Changing a nanobody against a small ubiquitin-related modifier

The starting design is a nanobody (VHH) of 113 residues that sits with its CDR2 along a strand of the target, the small ubiquitin-related modifier of Plectus sambesii. All structures and binding outcomes here are computed, not measured.

Target: MSQSSEEVDKKPLKAINTDGPPSESKEDKSLTLKVKDQNGVELTFRYKKTATLHKLFDYYCEQMNFSAALVRFIYDGVHILAKQTPEELNLKDGDVIEVFARQDGGGRHYY

Starting design: QVQLVESGGGLVQPGRSLRLSCAASGYTVSLYINAWYRQAPGKQRELVASIPSEDMTAYADSVKGRFTISRDNGKNTVYLQMNSLKPEDTAVYYCNVNRDSYWGQGTQVTVSS

Predicted structure:
Amino acid sequence: MSQSSEEVDKKPLKAINTDGPPSESKEDKSLTLKVKDQNGVELTFRYKKTATLHKLFDYYCEQMNFSAALVRFIYDGVHILAKQTPEELNLKDGDVIEVFARQDGGGRHYY
Amino acid sequence: QVQLVESGGGLVQPGRSLRLSCAASGYTVSLYINAWYRQAPGKQRELVASIPSEDMTAYADSVKGRFTISRDNGKNTVYLQMNSLKPEDTAVYYCNVNRDSYWGQGTQVTVSS
């Protein structure tokens, strides 16, 4: 018999009780980022603060049919790189990353 | 053979919740990008939510904060929790796996008073 026969007595033992400021958020491992292109098309991401931006940039480019070689990702006027992390860039919940497509001078690629 | 079977759709009043399920077979959900799309009458199919990895989820602006995509690797199933439903969410919802362009048959969600 490997199956539990009683689940009715299992209940959450406690609500989150912190005696500091209100504890409305415990998602300090992830943050919400918005990525917006020049046409105003926007996606909202939930993303790990310590992960490099490689996965976010790759997914965004694939979803939007951009070639990664033909776009730049900009935060607060500054070009940001896939090897950087949200934590290193001090990104906050709700921050916006802008994507600027470059003029096509290098060639076109299908994925 | 790849199969995606959606369930959990229905008719609900505005402000209520539904949870959609996509039972997958023929592939392992954790190895591919999983997504939910929707299509309302007369409109193009649009991305609703995607879970490209355990570290990243993506949402259309119209559903952020209300919908949550998740997956259960042990059951090989992808979920869409839809809270605070609005009439504008009325659509056929499709489960999708990125790599092979496989789609489920869709499940209708209707939000109406």

Residues are numbered sequentially along each chain, not by an antibody scheme. The binder's D55, T57 and Y59 form backbone hydrogen bonds with the target's K48, R46 and T44, respectively, and D55 also makes a salt bridge with the target's K55. The binder's M56 lies between strand and helix, against the target's F45, Y47, K55, L56 and Y59. That target tyrosine also meets the binder's I33, S50 and P52, while the binder's framework reaches the target's E42, T44 and Q63.

Each candidate is made from the best design so far, called the reference, and compared with it. Changes always refer to binder residues.

1. T57→L changes a CDR2 residue whose backbone bonds to the target's R46. The complex bearing this change is predicted to be tighter than with the reference. L57 keeps the bond and now packs against R46, probably because leucine can reach the arginine's nonpolar stem. The pose shifts, bringing the binder's D55 against the target's A51 and its A58 against the target's Y59, which the binder's I33 leaves. This candidate becomes the reference.

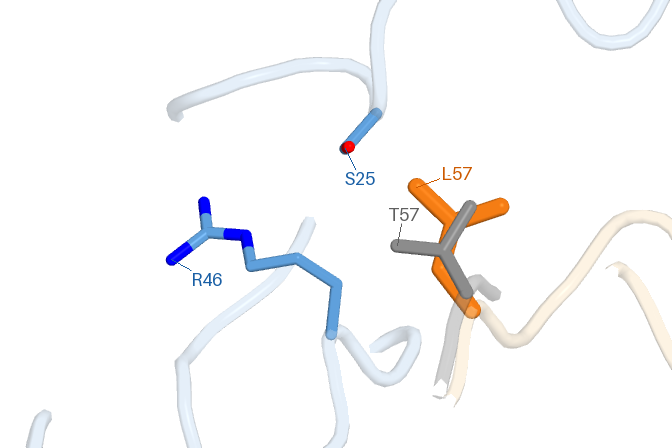
T57→L beside the target's S25 and R46, with the old binder laid onto the new pose; the old side chain is gray, the new one orange and the target's residues blue. Only one of the repeated predictions is pictured each time, with dashes for its possible hydrogen bonds; some don't hold up in repeat predictions, and the text doesn't count them.

2. L57→M comes with N98→L. L57 bonds to and packs against the target's R46, while N98, in CDR3, rests on the target's P12. For the binder carrying both, the predicted association is disfavored relative to the reference. M57 keeps leucine's contacts, but L98 finds no lasting partner, and the pose moves so that the binder's I33 returns to the target's Y59. Either the more flexible methionine or the lost P12 contact could be responsible. Neither change is kept.

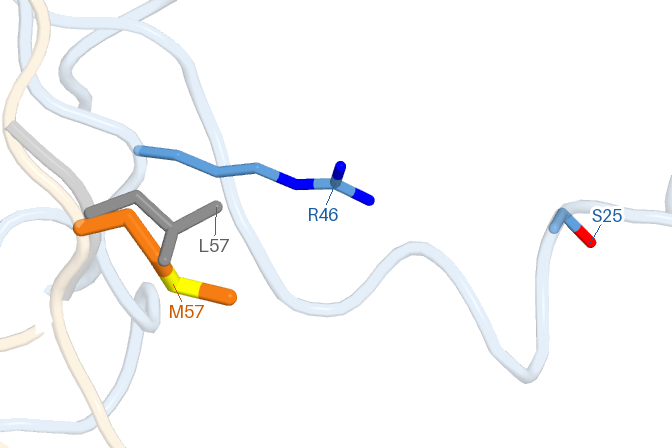
L57→M beside the target's S25 and R46.

3. Y59→F removes the hydroxyl from a CDR2 residue whose backbone bonds to the target's T44. In a word, the prediction is better. F59 keeps that bond. Elsewhere, the binder's Y32 settles against the target's A15, and its D61 forms a salt bridge with the target's K34. The ring itself gains no contact, so any benefit may be indirect. This candidate is the new reference.

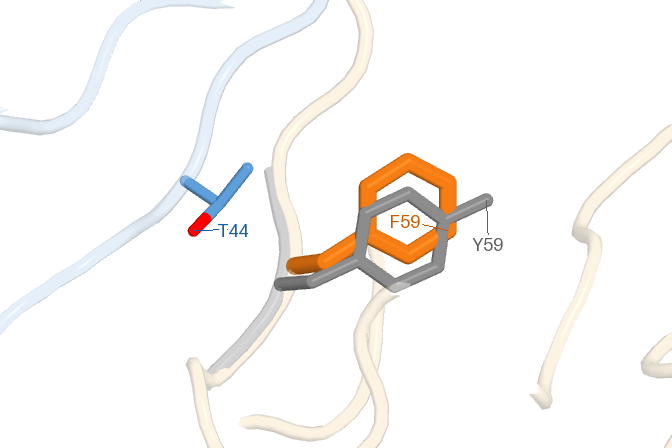
The binder's Y59→F beside the target's T44.

4. S53→D puts an acid in CDR2 where serine only grazes the target's K55. The predicted affinity is compromised. D53 packs against K55 and forms a salt bridge with it, but the binder's R99 loses its hydrogen bond to the backbone of the target's E62. The binder's D55 already pairs with this lysine, so another acid may have little to add. The change is dropped.

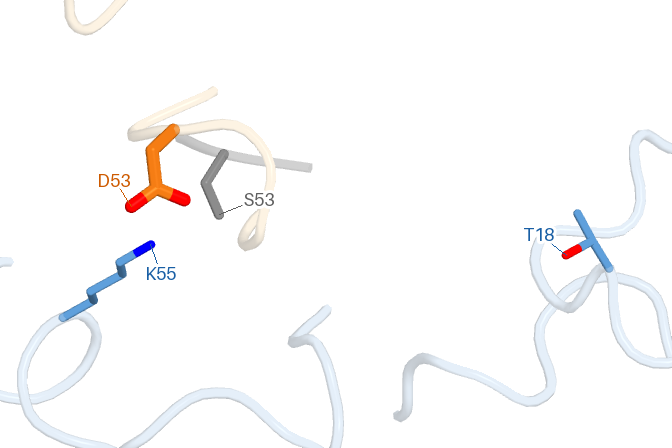
S53→D beside the target's T18 and K55.

5. P52→V is paired with D100→S. P52, in CDR2, rests on the target's Y59, and D100, in CDR3, brushes the target's K11. For this pair, predicted binding is lower. V52 still meets the tyrosine, and S100 brushes the target's L13. The pose shifts, however, and the binder's S50 loses its hydrogen bond to the target's Y59, its D55 the salt bridge to K55, and its D61 the packing against E42. These losses may explain the result, though they cannot be assigned to either change. The reference stands.

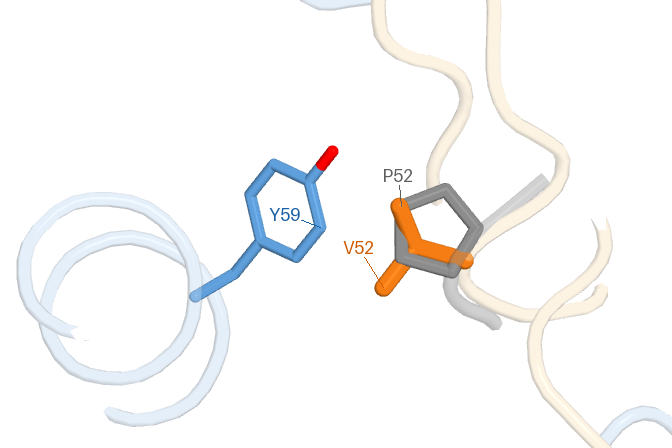
P52→V beside the target's Y59.

6. P52→A and F59→Y alter the proline against the target's Y59 and restore the hydroxyl on the residue bonded to the target's T44. Set against the reference, this candidate is predicted to be far worse. No reliable pose emerges, so there are no new contacts to interpret. Alanine offers less surface and less rigidity than proline, which may add to the cost of undoing an earlier gain. Both changes are discarded.

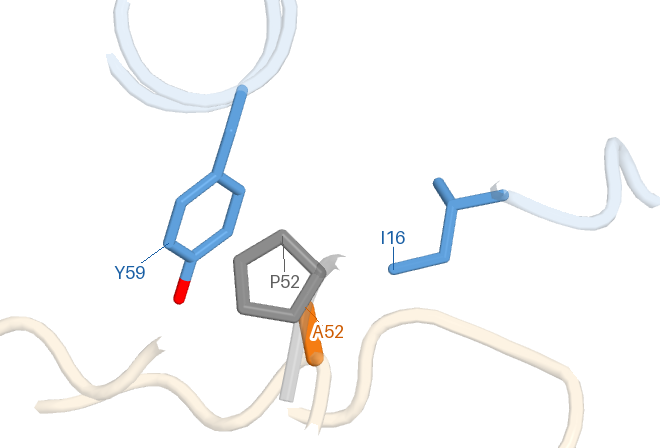
P52→A beside the target's I16 and Y59.

7. L57→W places a large aromatic side chain where leucine bonds to and packs against the target's R46. The resulting complex is predicted to be looser than with the reference. W57 keeps those contacts and reaches the target's P22. The binder's L47, D100 and Y102 also gain contacts with the target's L43, K11 and K10, respectively. Yet the binder's D55 loses both its packing against A51 and its salt bridge to K55, suggesting that the extra bulk disturbs the core for the sake of peripheral gains. Leucine stays.

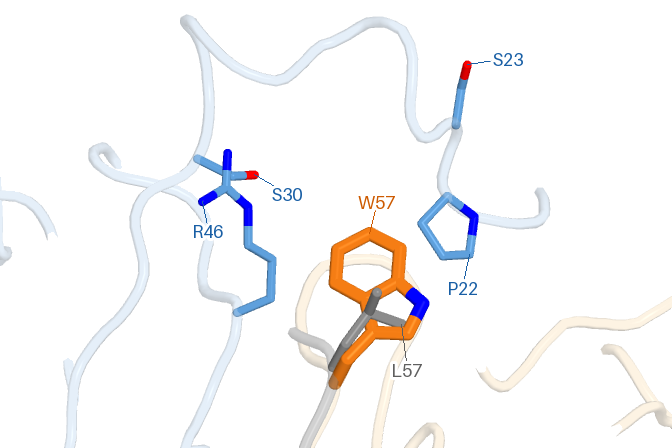
L57→W beside the target's P22, S23, S30 and R46.

8. F59→Y now comes with D100→S. F59 bonds through its backbone to the target's T44, and D100 lightly touches the target's K11. The modelled association is disfavored relative to the reference. The backbone bond survives, S100 has no stable contact, and in the shifted pose the binder's Y32 leaves the target's A15. That contact arrived with phenylalanine, so the result fits a preference for F59, although D100→S may contribute. The reference is unchanged.

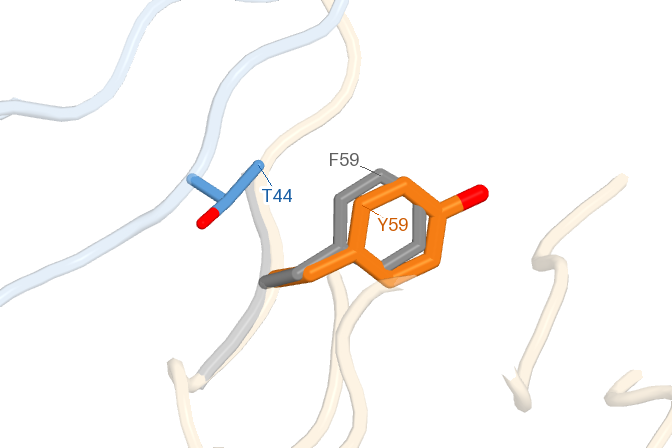
F59→Y beside the target's T44, with the old binder laid onto the new pose.

9. S53→R is combined with Y102→T. S53 grazes the target's K55, while Y102, in CDR3, packs against the target's K11 and L13 and hydrogen-bonds to the K11 backbone. Summed up briefly, the prediction is far worse. The model cannot place this binder with confidence. Arginine might repel K55, and threonine lacks tyrosine's reach, but the two effects cannot be separated. Neither change goes forward.

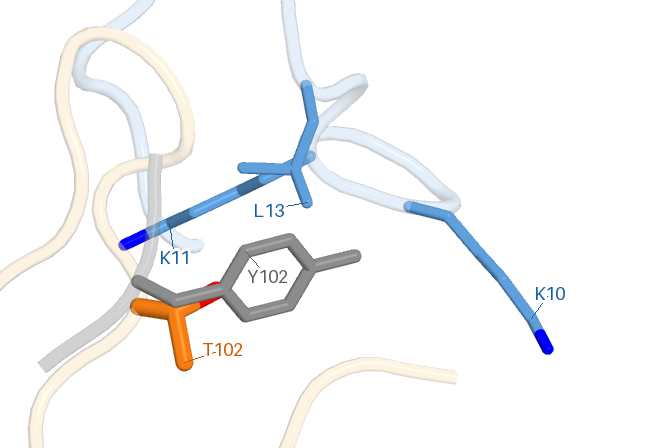
Y102→T beside the target's K10, K11 and L13, with the candidate laid onto the reference's pose.

10. E54→D and M56→L both fall in CDR2. E54 lies against the target's D19 despite their like charges, and M56 fills the groove lined by the target's F45, Y47, K55, L56 and Y59. The predicted affinity is severely compromised. D54 holds no steady contact, while L56 touches the same residues as methionine. As the pose shifts, the binder's I33 regains the target's Y59, but its D55 leaves A51 and its D61 leaves E42. Branched leucine may fit the groove less well, or the shorter acid may be at fault. Both are dropped.

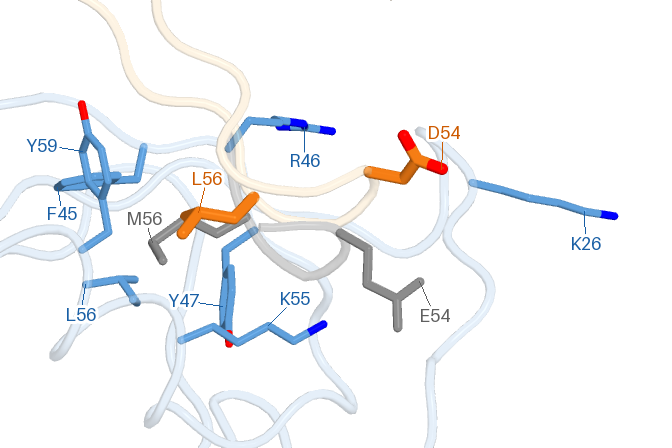
M56→L and E54→D with the target's K26, F45, R46, Y47, K55, L56 and Y59.

11. E54→L, on its own, removes the acid that lies against the target's D19. For this change, predicted binding is much lower. L54 packs along the target's T18, D19, G20 and P21 and forms a backbone bond with its S23, while the binder's L47 picks up the target's L43. These contacts do not explain the drop. One possibility is that this stretch of the target, rich in glycine and proline, is too mobile to reward packing. Glutamate stays.

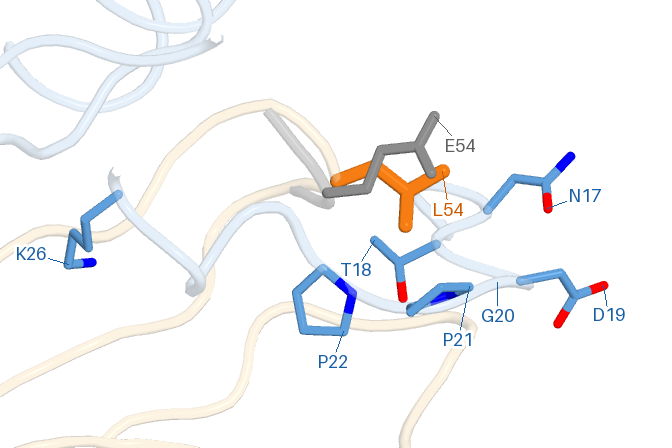
E54→L beside the target's N17 through P22 and K26.

12. L57→Y puts a phenol ring in place of the leucine that bonds to and packs against the target's R46. Compared with the reference, it is predicted to be worse. Y57 makes the same contacts, so they offer no explanation. Together with the tryptophan result, this suggests that a medium aliphatic side chain suits the site better than an aromatic one. The change is not kept.

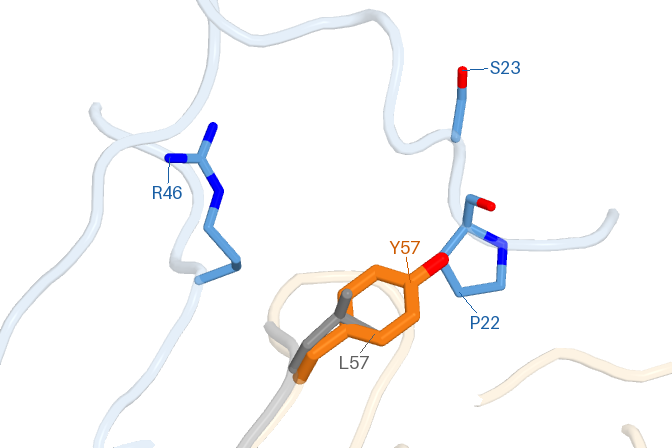
L57→Y beside the target's P22, S23 and R46.

13. L31→S and I33→T make CDR1 more polar. L31 forms a backbone bond with the target's I16, and I33 packs against the same residue. The complex bearing both changes is predicted to be tighter than with the reference. S31 only skims the target's A15 and I16, and T33 has no lasting contact, so the gain is not explained by new interactions. A hold on this part of the target may simply be dispensable. Neither change can be credited alone, and both enter the new reference.

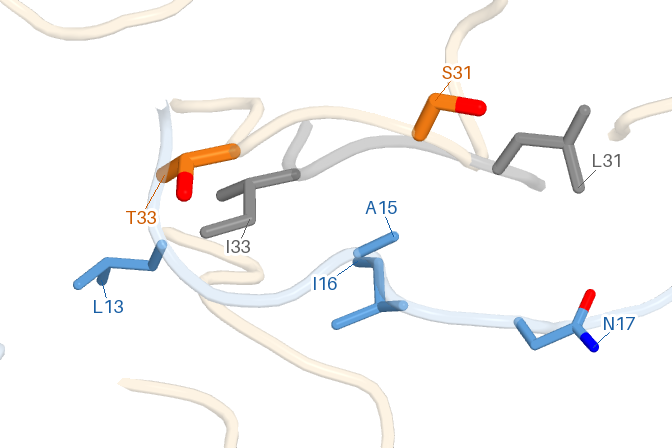
L31→S and I33→T beside the target's L13, A15, I16 and N17.

14. F59→N puts a small polar side chain on the residue whose backbone bonds to the target's T44. The predicted association is strongly disfavored relative to the reference, and no trustworthy pose is found. Asparagine could in principle make the same backbone bond, so the nonpolar ring may be needed to hold this part of the binder in shape. Phenylalanine stays.

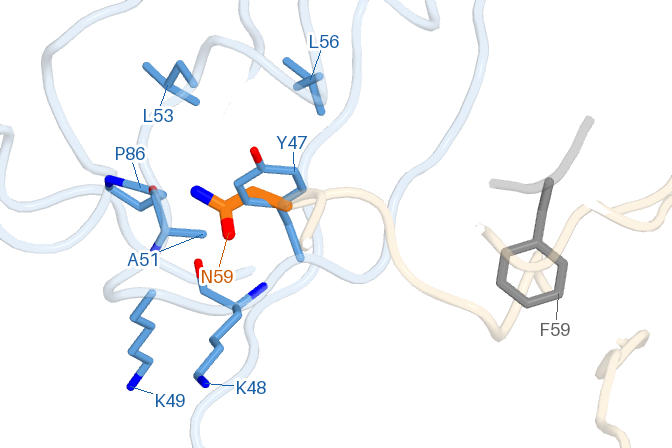
F59→N with the target's Y47, K48, K49, A51, L53, L56 and P86, the candidate laid onto the reference's pose.

15. P52→V, this time alone, replaces the proline resting on the target's Y59. In a word, the prediction is neutral. V52 keeps that packing, although the binder's D55 loses its contact with the target's A51 and its salt bridge to K55. Valine appears to be an adequate nonpolar substitute, and those D55 contacts are evidently not decisive by themselves. The reference keeps proline.

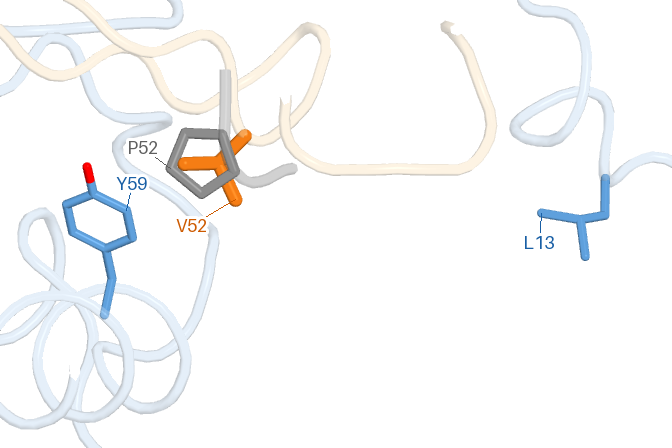
P52→V beside the target's L13 and Y59.

16. S53→D is paired with D100→S. In this reference, S53 brushes the target's I16 and K55, and D100 has no stable partner. The predicted affinity is essentially unaltered. D53 again forms a salt bridge with K55, S100 stays free, and the shifted pose brings the binder's R99 against the target's E62. Once more, the extra salt bridge seems to buy little. Neither change is adopted.

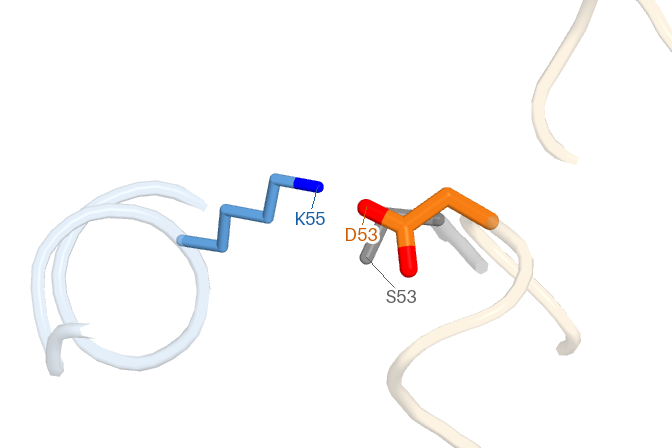
S53→D beside the target's K55, with the old binder laid onto the new pose.

17. S30→T and Y32→N alter CDR1 residues that each just graze the target's I16. For this pair, predicted binding holds steady. The pose shifts and neither new residue keeps a contact, which suggests that these light touches contribute little. The reference remains as it is.

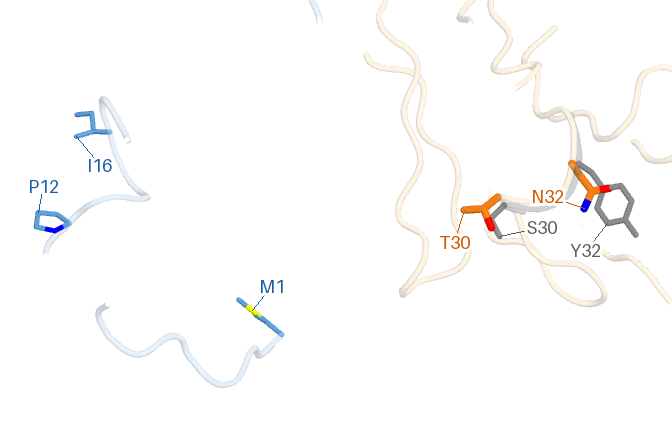
Y32→N and S30→T with the target's M1, P12 and I16.

The best design overall is candidate 13, which carries L31→S, I33→T, T57→L and Y59→F. It is predicted to bind far better than the starting design, and its interface is modelled with confidence.

Final design: QVQLVESGGGLVQPGRSLRLSCAASGYTVSSYTNAWYRQAPGKQRELVASIPSEDMLAFADSVKGRFTISRDNGKNTVYLQMNSLKPEDTAVYYCNVNRDSYWGQGTQVTVSS

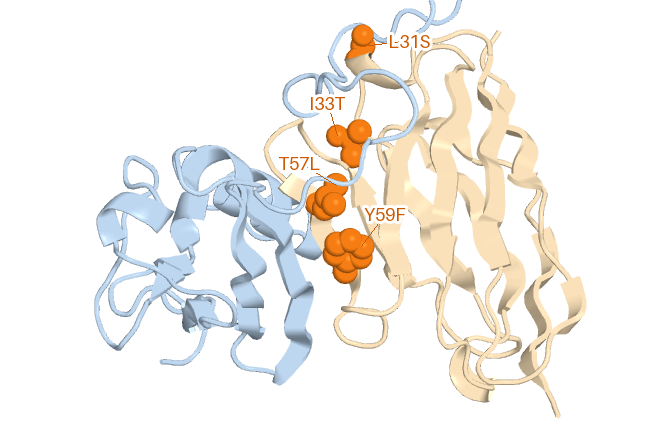
The whole final complex, with the target in pale blue, the binder in pale orange and the side chains that differ from the start as orange spheres.

The predictions favor a binder whose CDR2 runs along the target's strand, with the backbones of D55, L57 and F59 bonded to the target's K48, R46 and T44. The binder's M56 fills the hydrophobic groove between strand and helix, its P52 and A58 pack against the target's Y59, and its D55 pairs with the target's K55. At the rim, the binder's Y37 and L47 meet the target's Q63, and its R99 bonds to the target's E62 and N65.

On the binder, the preferred side chains are leucine at 57, phenylalanine at 59, and proline or valine at 52. E54 and M56 are best left in place, though methionine was never changed alone. Small polar residues at 31 and 33 are favored as a pair. The predictions argue against aromatic bulk at 57, tyrosine or asparagine at 59, and leucine at 54, and they give no reward for an added acid at 53. Extra contacts with the target's N-terminal stretch are no guarantee of tighter predicted binding.